Designing a minibinder for ribosomal protein L7ae

The target is the 50S ribosomal protein L7ae from Vibrio.

Target sequence: MQIQTQTRPYSRFNVLAQPTVPMNVSDQLLQKLANLSAQNQWILFTAECPRPDFAQLTASNIRCQNVIQMKASQTMTEMEIVMKAIRSGNAAAVVASDQIDLINQSLLSDLAREYGCEVFFVEGRAHKYH

Starting binder: GVEFEMEDAKSYKKYRKYFEKQGIPIEADAKTHEIEVKNIKSFDDMFAMLAVLKKFKGLKKVEAFLNAQ

All structures here are predicted, and every verdict on binding is computed from their interfaces rather than measured.

1. What does F43P/L50K do in the binder's second helix? Result: This mutant ranks far lower than the starting design, which remains the baseline. Originally, F43 lies against target M70, I81, K84 and A85, and L50 against target W42 and I68. The mutant cannot be placed reliably on the target. Proline may disturb the helix and lysine brings charge to a hydrophobic patch, so either could be responsible.

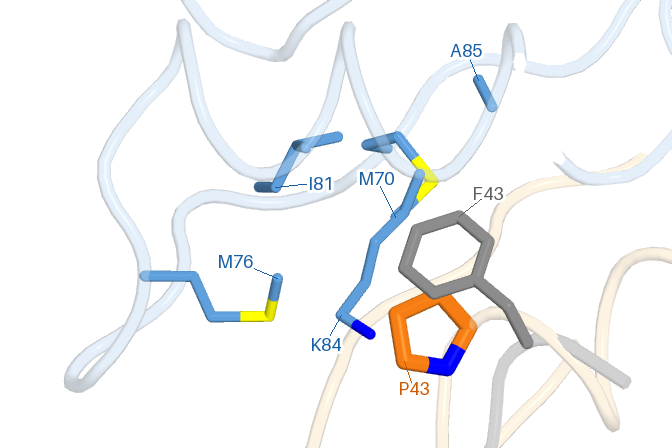
F43P with target M70, M76, I81, K84 and A85; close-ups show the old side chain gray, the new one orange and target residues blue. Only one of the repeated predictions is pictured each time, with dashes for its possible hydrogen bonds; the text counts only contacts that most of the models share.

2. How does F43V/N67D, in that helix and a loop, compare? Result: Predicted affinity rises, and this becomes the baseline. Valine keeps only the contact with target K84, while binder F47 gains target I68. Neither residue at binder position 67 engages the target consistently here. A smaller side chain may let the helix settle better, but neither mutation is tested alone.

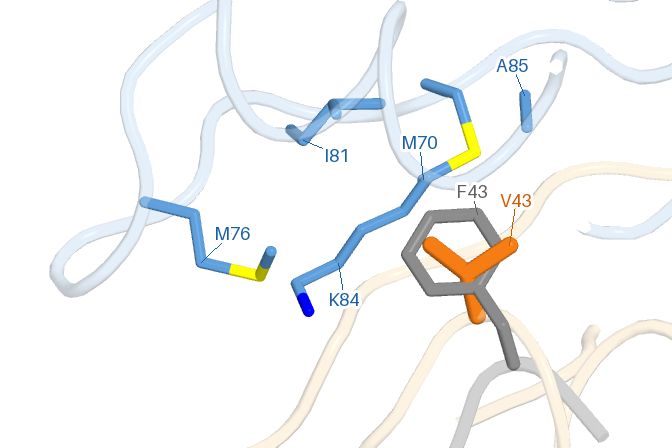
F43V with target M70, I81, K84 and A85.

3. What happens with M46A, also in the second helix? Result: It is expected to hurt badly and is dropped. Methionine rests against target M70, a contact alanine loses. The binder shifts and its F47 leaves target W42 and I68, suggesting that the long nonpolar side chain helps seat the helix.

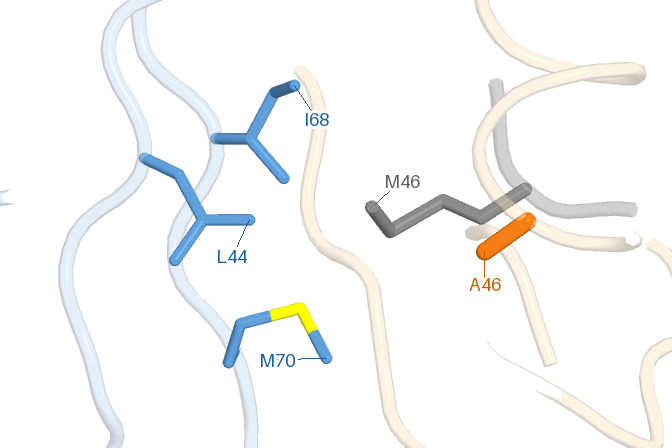
M46A with target L44, I68 and M70.

4. What about L50E/K61W, in the second helix and fourth strand? Result: Predicted affinity falls sharply, so the baseline stays. Glutamate hydrogen-bonds to target W42 but loses leucine's contact with target I68. Tryptophan gives up lysine's contact with target F54 and only grazes target C64. Burying a carboxylate may cost more than the hydrogen bond repays, though either mutation could contribute.

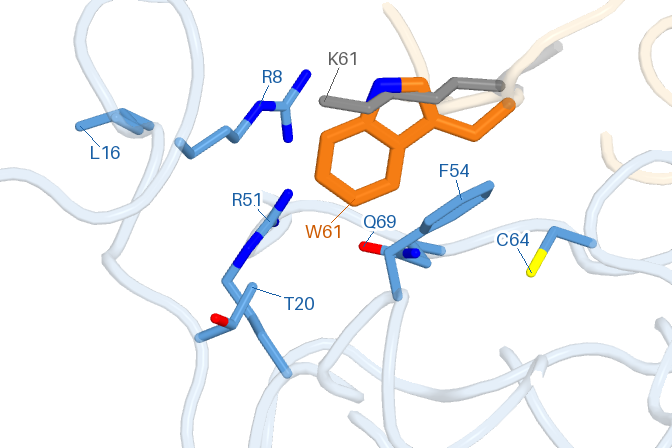
K61W with target R51, F54, C64 and Q69.

5. How does E27V/K54Y fare, in the second strand and second helix? Result: It ranks much lower and is set aside. Valine loses glutamate's faint contact with target R12 and F13. Tyrosine keeps lysine's contacts with target N40 and W42 and adds hydrogen bonds to target N40 and Q41. However, the binder moves and its F47 loses target W42 and I68. The local gains may come at the expense of the overall fit.

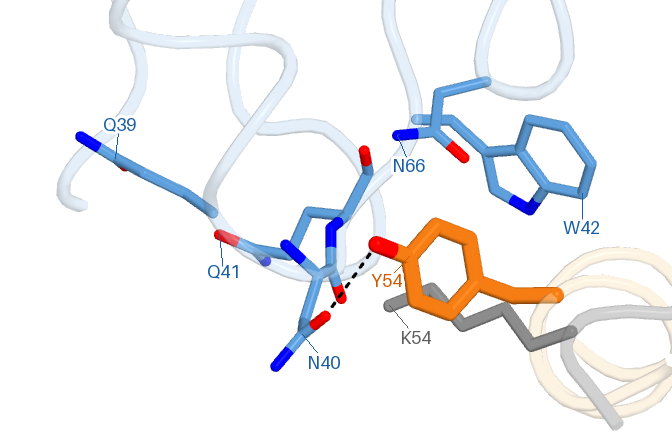
K54Y with target N40, Q41 and W42.

6. What follows from V43L/L59G, in the second helix and a loop? Result: A large drop in predicted affinity leaves the baseline unchanged. Leucine reaches target I81 as well as K84, while binder position 59 brushes target Q65 before and after. The binder repositions, and its D29, E34 and E36 lose target F13. Extra bulk or a more flexible loop could explain the movement.

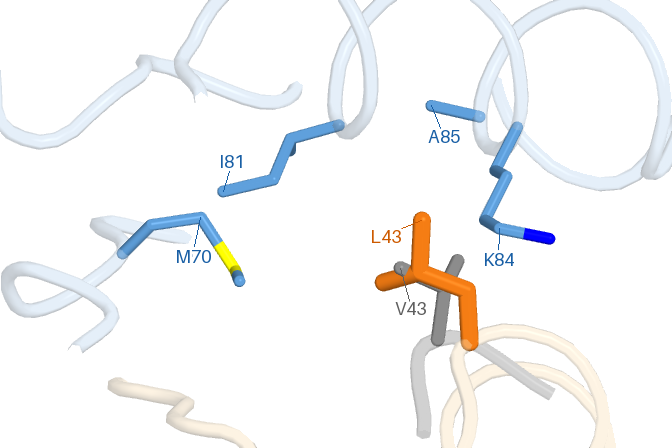
V43L with target M70, I81, K84 and A85.

7. What is the effect of E36W/A64Y, in the third and fourth strands? Result: The pair is expected to hurt greatly and is not kept. Tryptophan loses glutamate's contact with target F13. Binder A64 touches target M70 and forms backbone hydrogen bonds with target Q69 and K71, as paired strands do. Tyrosine loses the Q69 bond as the binder shifts, so its ring may be too large for this pairing.

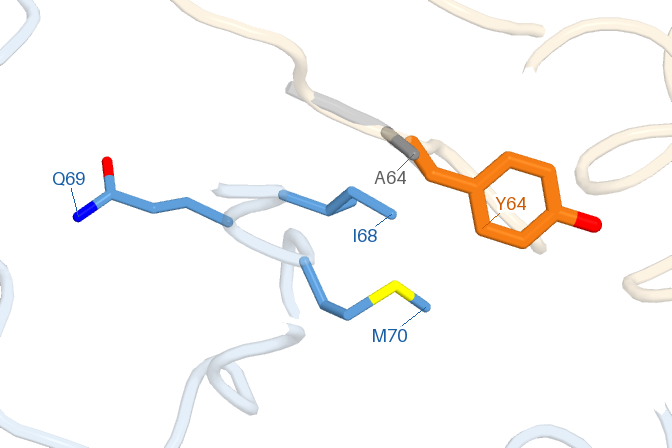
A64Y with target I68, Q69 and M70.

8. And L59V/A64I, in a loop and the fourth strand? Result: This mutant ranks far below the baseline and is discarded. Valine, like leucine, only skims target Q65. Isoleucine adds contact with target I68 but loses the backbone bond to target Q69, and binder M46 comes away from target M70. Both larger residues at position 64 thus accompany the same broken bond, hinting at limited room, although each comes with another mutation.

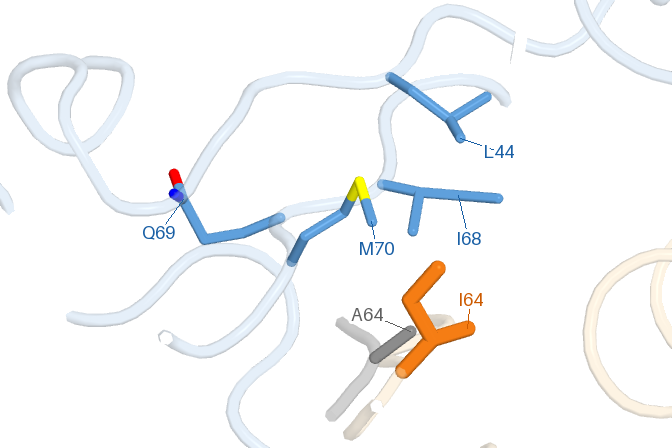
A64I with target I68, Q69 and M70.

9. What does I35F/E63D do in the third and fourth strands? Result: Predicted affinity falls steeply, and the baseline holds. Binder position 35 stays in marginal contact with target F13. Aspartate keeps the salt bridge to target R51 and contact with target L16, but trades target Q69 for V15. Binder E3 loses its salt bridge to target K71, and binder F47 loses target W42 and I68. The contacts do not reveal which mutation causes these wider changes.

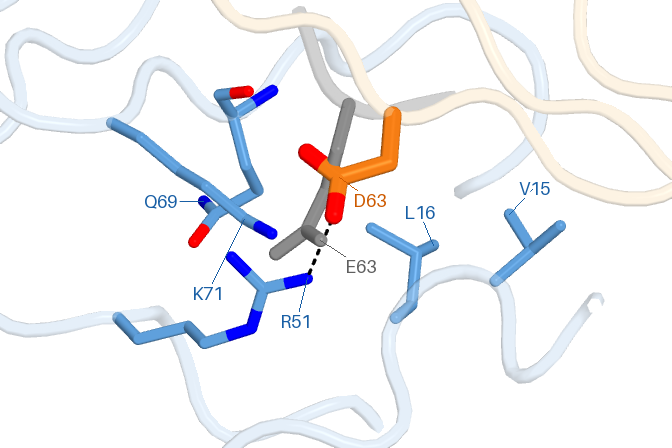
E63D with target V15, L16, R51 and Q69.

10. What happens with F47T alone, in the second helix? Result: It is expected to hurt severely and is dropped. Phenylalanine spans target W42, I68, A85, S88, N90 and A91. Threonine reaches only S88 and N90, hydrogen-bonding to the latter, and the binder shifts. A small polar group apparently cannot replace the ring across this largely nonpolar surface.

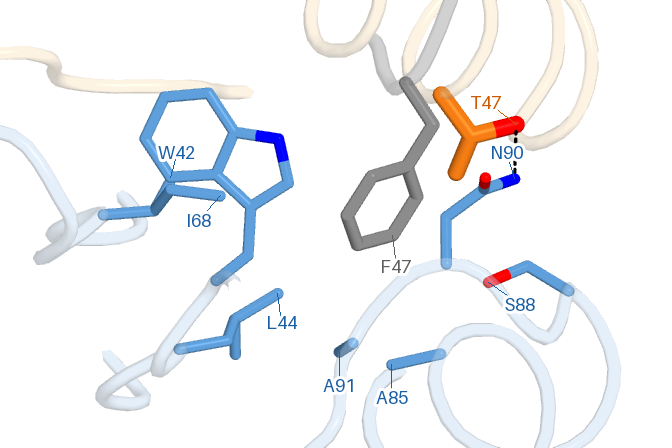
F47T with target W42, I68, A85, S88, N90 and A91.

11. How does V62A/E63Q fare in the fourth strand? Result: It ranks far lower, leaving the baseline in place. Alanine loses valine's backbone hydrogen bond with target Q69 and only grazes target W42 and I68. Glutamine touches target R51 without a salt bridge and bonds to the target Q69 backbone. The binder docks differently, perhaps because valine, which favors strands, helped hold the pairing.

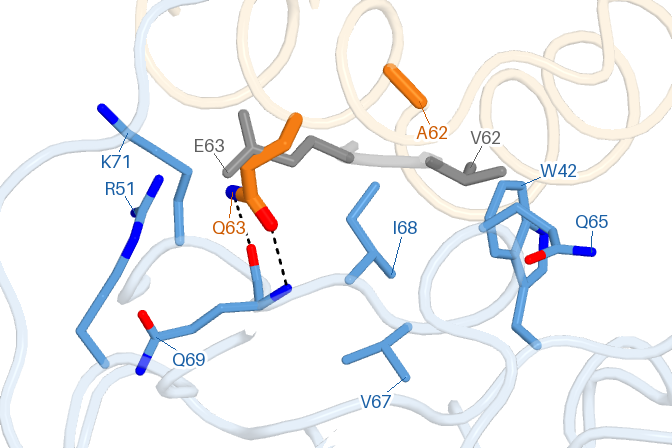
V62A/E63Q with target W42, R51, I68 and Q69.

12. What about F47K in the second helix? Result: Predicted affinity falls a long way, and the mutation is rejected. With lysine replacing the ring that lay between target W42 and A91, no dependable binding arrangement emerges. Together with threonine, this suggests that the site needs hydrophobic bulk, which a long charged chain supplies poorly.

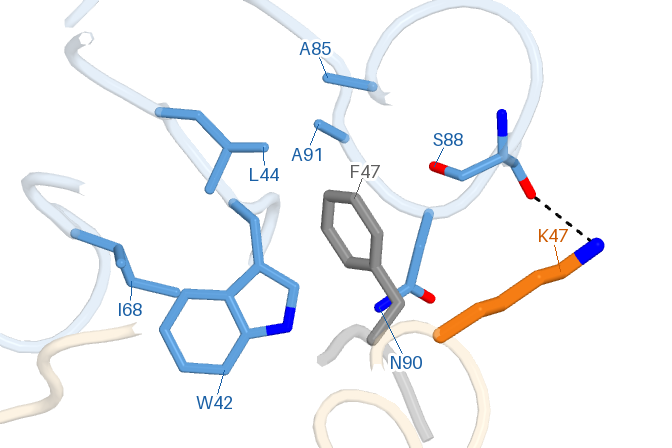
F47K with target W42, I68, A85, S88, N90 and A91.

13. What does F65R do in the fourth strand? Result: It is expected to help and joins the baseline. Phenylalanine lies against target K71 and A72. Arginine still lies along K71, despite their like charges, and hydrogen-bonds to the A72 backbone. Binder V62 gains target W42 and I68, although binder F47 loses I68 and binder D29 and E36 lose target F13. The new hydrogen bond and resettled strand plausibly outweigh those losses.

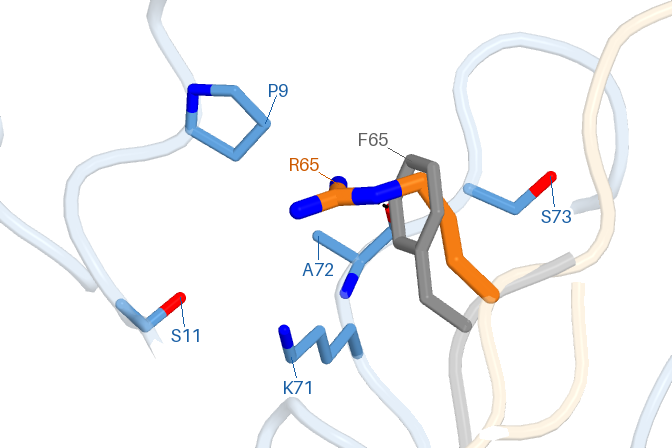
F65R with target K71, A72 and S73.

14. How does K61R/E63S, in the same strand, compare? Result: It ranks higher, and both mutations are carried forward. Arginine rests against target F54, which lysine only brushes in the baseline, though it also nears the positive target R51. Serine keeps contact with target Q69 but gives up target F13 and glutamate's current salt bridge to target K71. Binder L59 settles against target Q65. Closer packing may compensate for the less favorable charges, but the mutations' contributions cannot be separated.

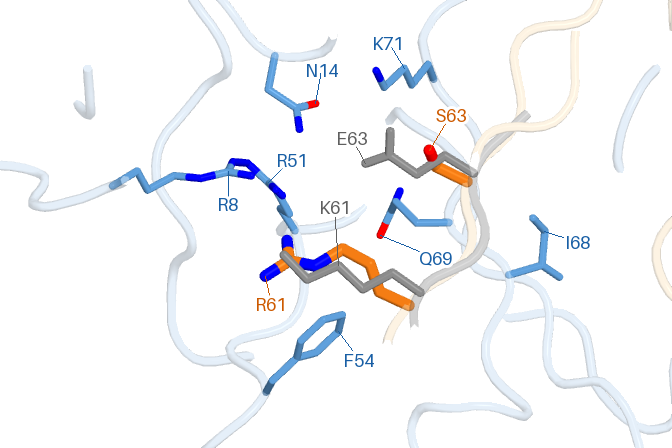
K61R/E63S with target R51, F54, Q69 and K71.

15. What comes of M46K/L66P, in the second helix and a loop? Result: Predicted affinity falls, so neither is kept. Lysine loses methionine's contact with target M70. Leucine touches target M70 and M76, whereas proline touches target M70, K71, A72, S73 and I81. The binder shifts and its F47 loses target W42, N90 and A91. The resemblance to M46A points toward the missing methionine, though proline may contribute.

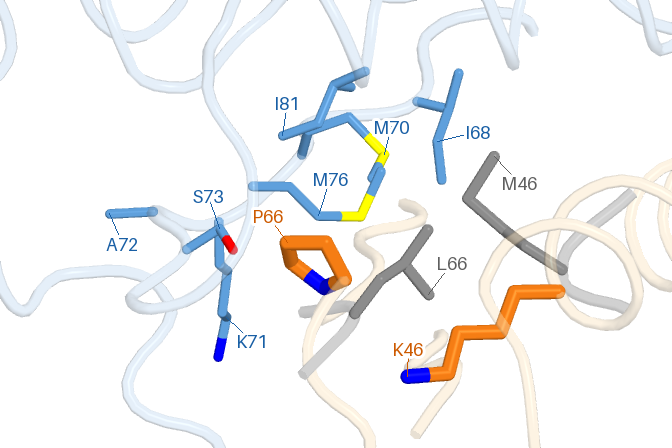
M46K/L66P with target M70, K71, A72, S73, M76 and I81.

16. What does the loop mutation T32S change? Result: It ranks about level with the baseline, which is retained. Neither threonine nor serine makes lasting contact with the target, so removing a methyl group probably matters little here.

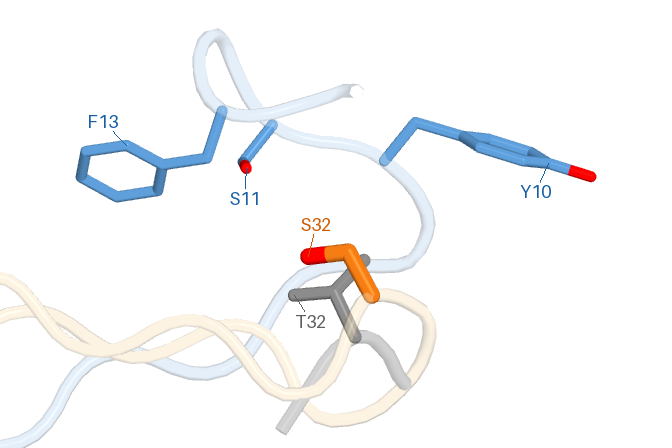
T32S with target Y10, S11 and F13.

17. What about D45E/A48K in the second helix? Result: Predicted affinity is essentially unchanged, and the pair is not adopted. Neither position engages the target consistently, before or after, which may explain the tolerance. Binder R61 gains contact with target L16, without evident benefit.

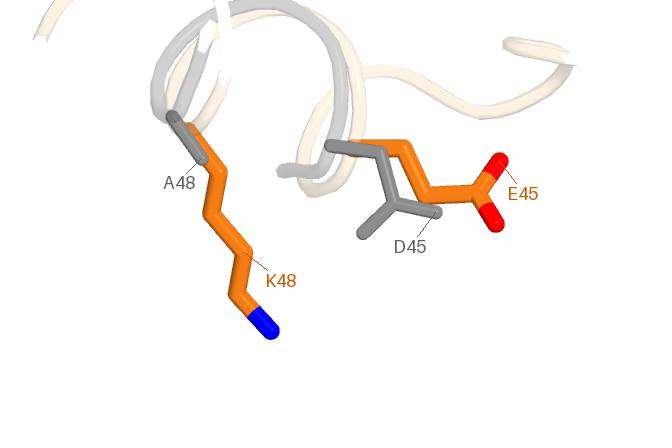
D45E/A48K, with no target residue close enough to draw.

18. How does E34V/A48K fare, in the third strand and second helix? Result: It is expected neither to help nor to hurt, and the baseline stands. Valine loses glutamate's contact with target F13, while binder position 48 remains uninvolved. This particular contact with F13 appears dispensable.

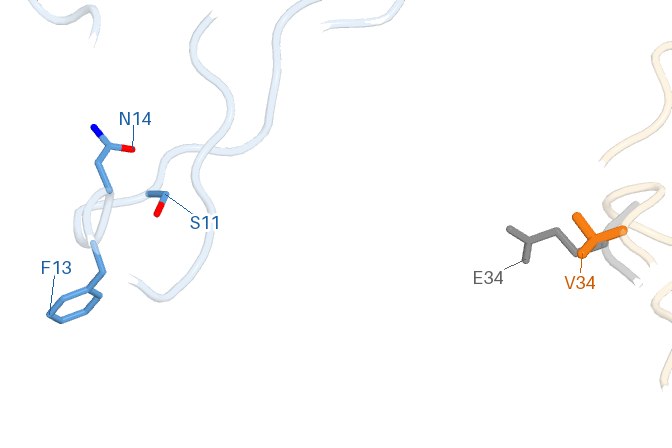
E34V with target S11, F13 and N14.

The best design is mutant 14, carrying F43V/K61R/E63S/F65R/N67D. It ranks far higher than the start, and its interface is predicted with confidence.

Final binder: GVEFEMEDAKSYKKYRKYFEKQGIPIEADAKTHEIEVKNIKSVDDMFAMLAVLKKFKGLKRVSARLDAQ

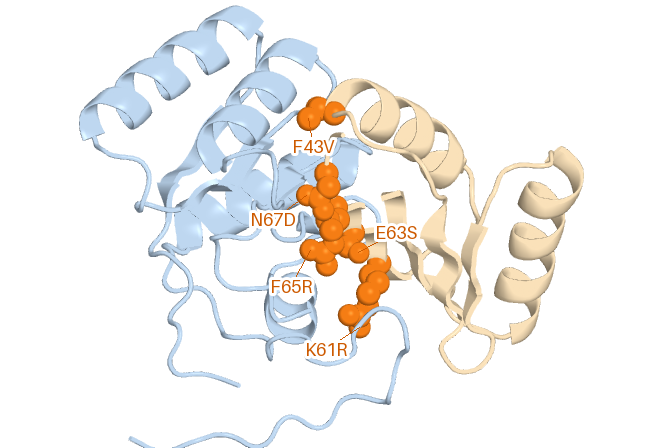
The final complex, with the target pale blue, the binder pale orange and side chains that differ from the start as orange spheres.

The predictions favor a hydrophobic helix face beside a paired strand. On the binder's helix, keep aromatic F47 against target W42, A85, S88, N90 and A91, and long, nonpolar M46 against target M70; single mutations support both. Evidence from paired mutations favors compact V43 by target K84, hydrophobic L50 against target W42 and I68, and K54 reaching the target N40 backbone.

On the binder's strand, the predictions favor V62 and small A64, with backbone bonds to target Q69 and K71. Arginine suits position 65, bonding to the target A72 backbone, and R61 against target F54 is favored together with small, polar S63. Beyond the strand, binder L66 covers target M70 and M76, and binder D67 hydrogen-bonds to target S73 and Q74 in the final model. Binder positions 32, 34, 45 and 48 tolerate the changes tried. The predictions disfavor charged or much smaller residues at 46 and 47, charge at 50, bulk at 64, and extra local contacts that come with a displaced helix or strand.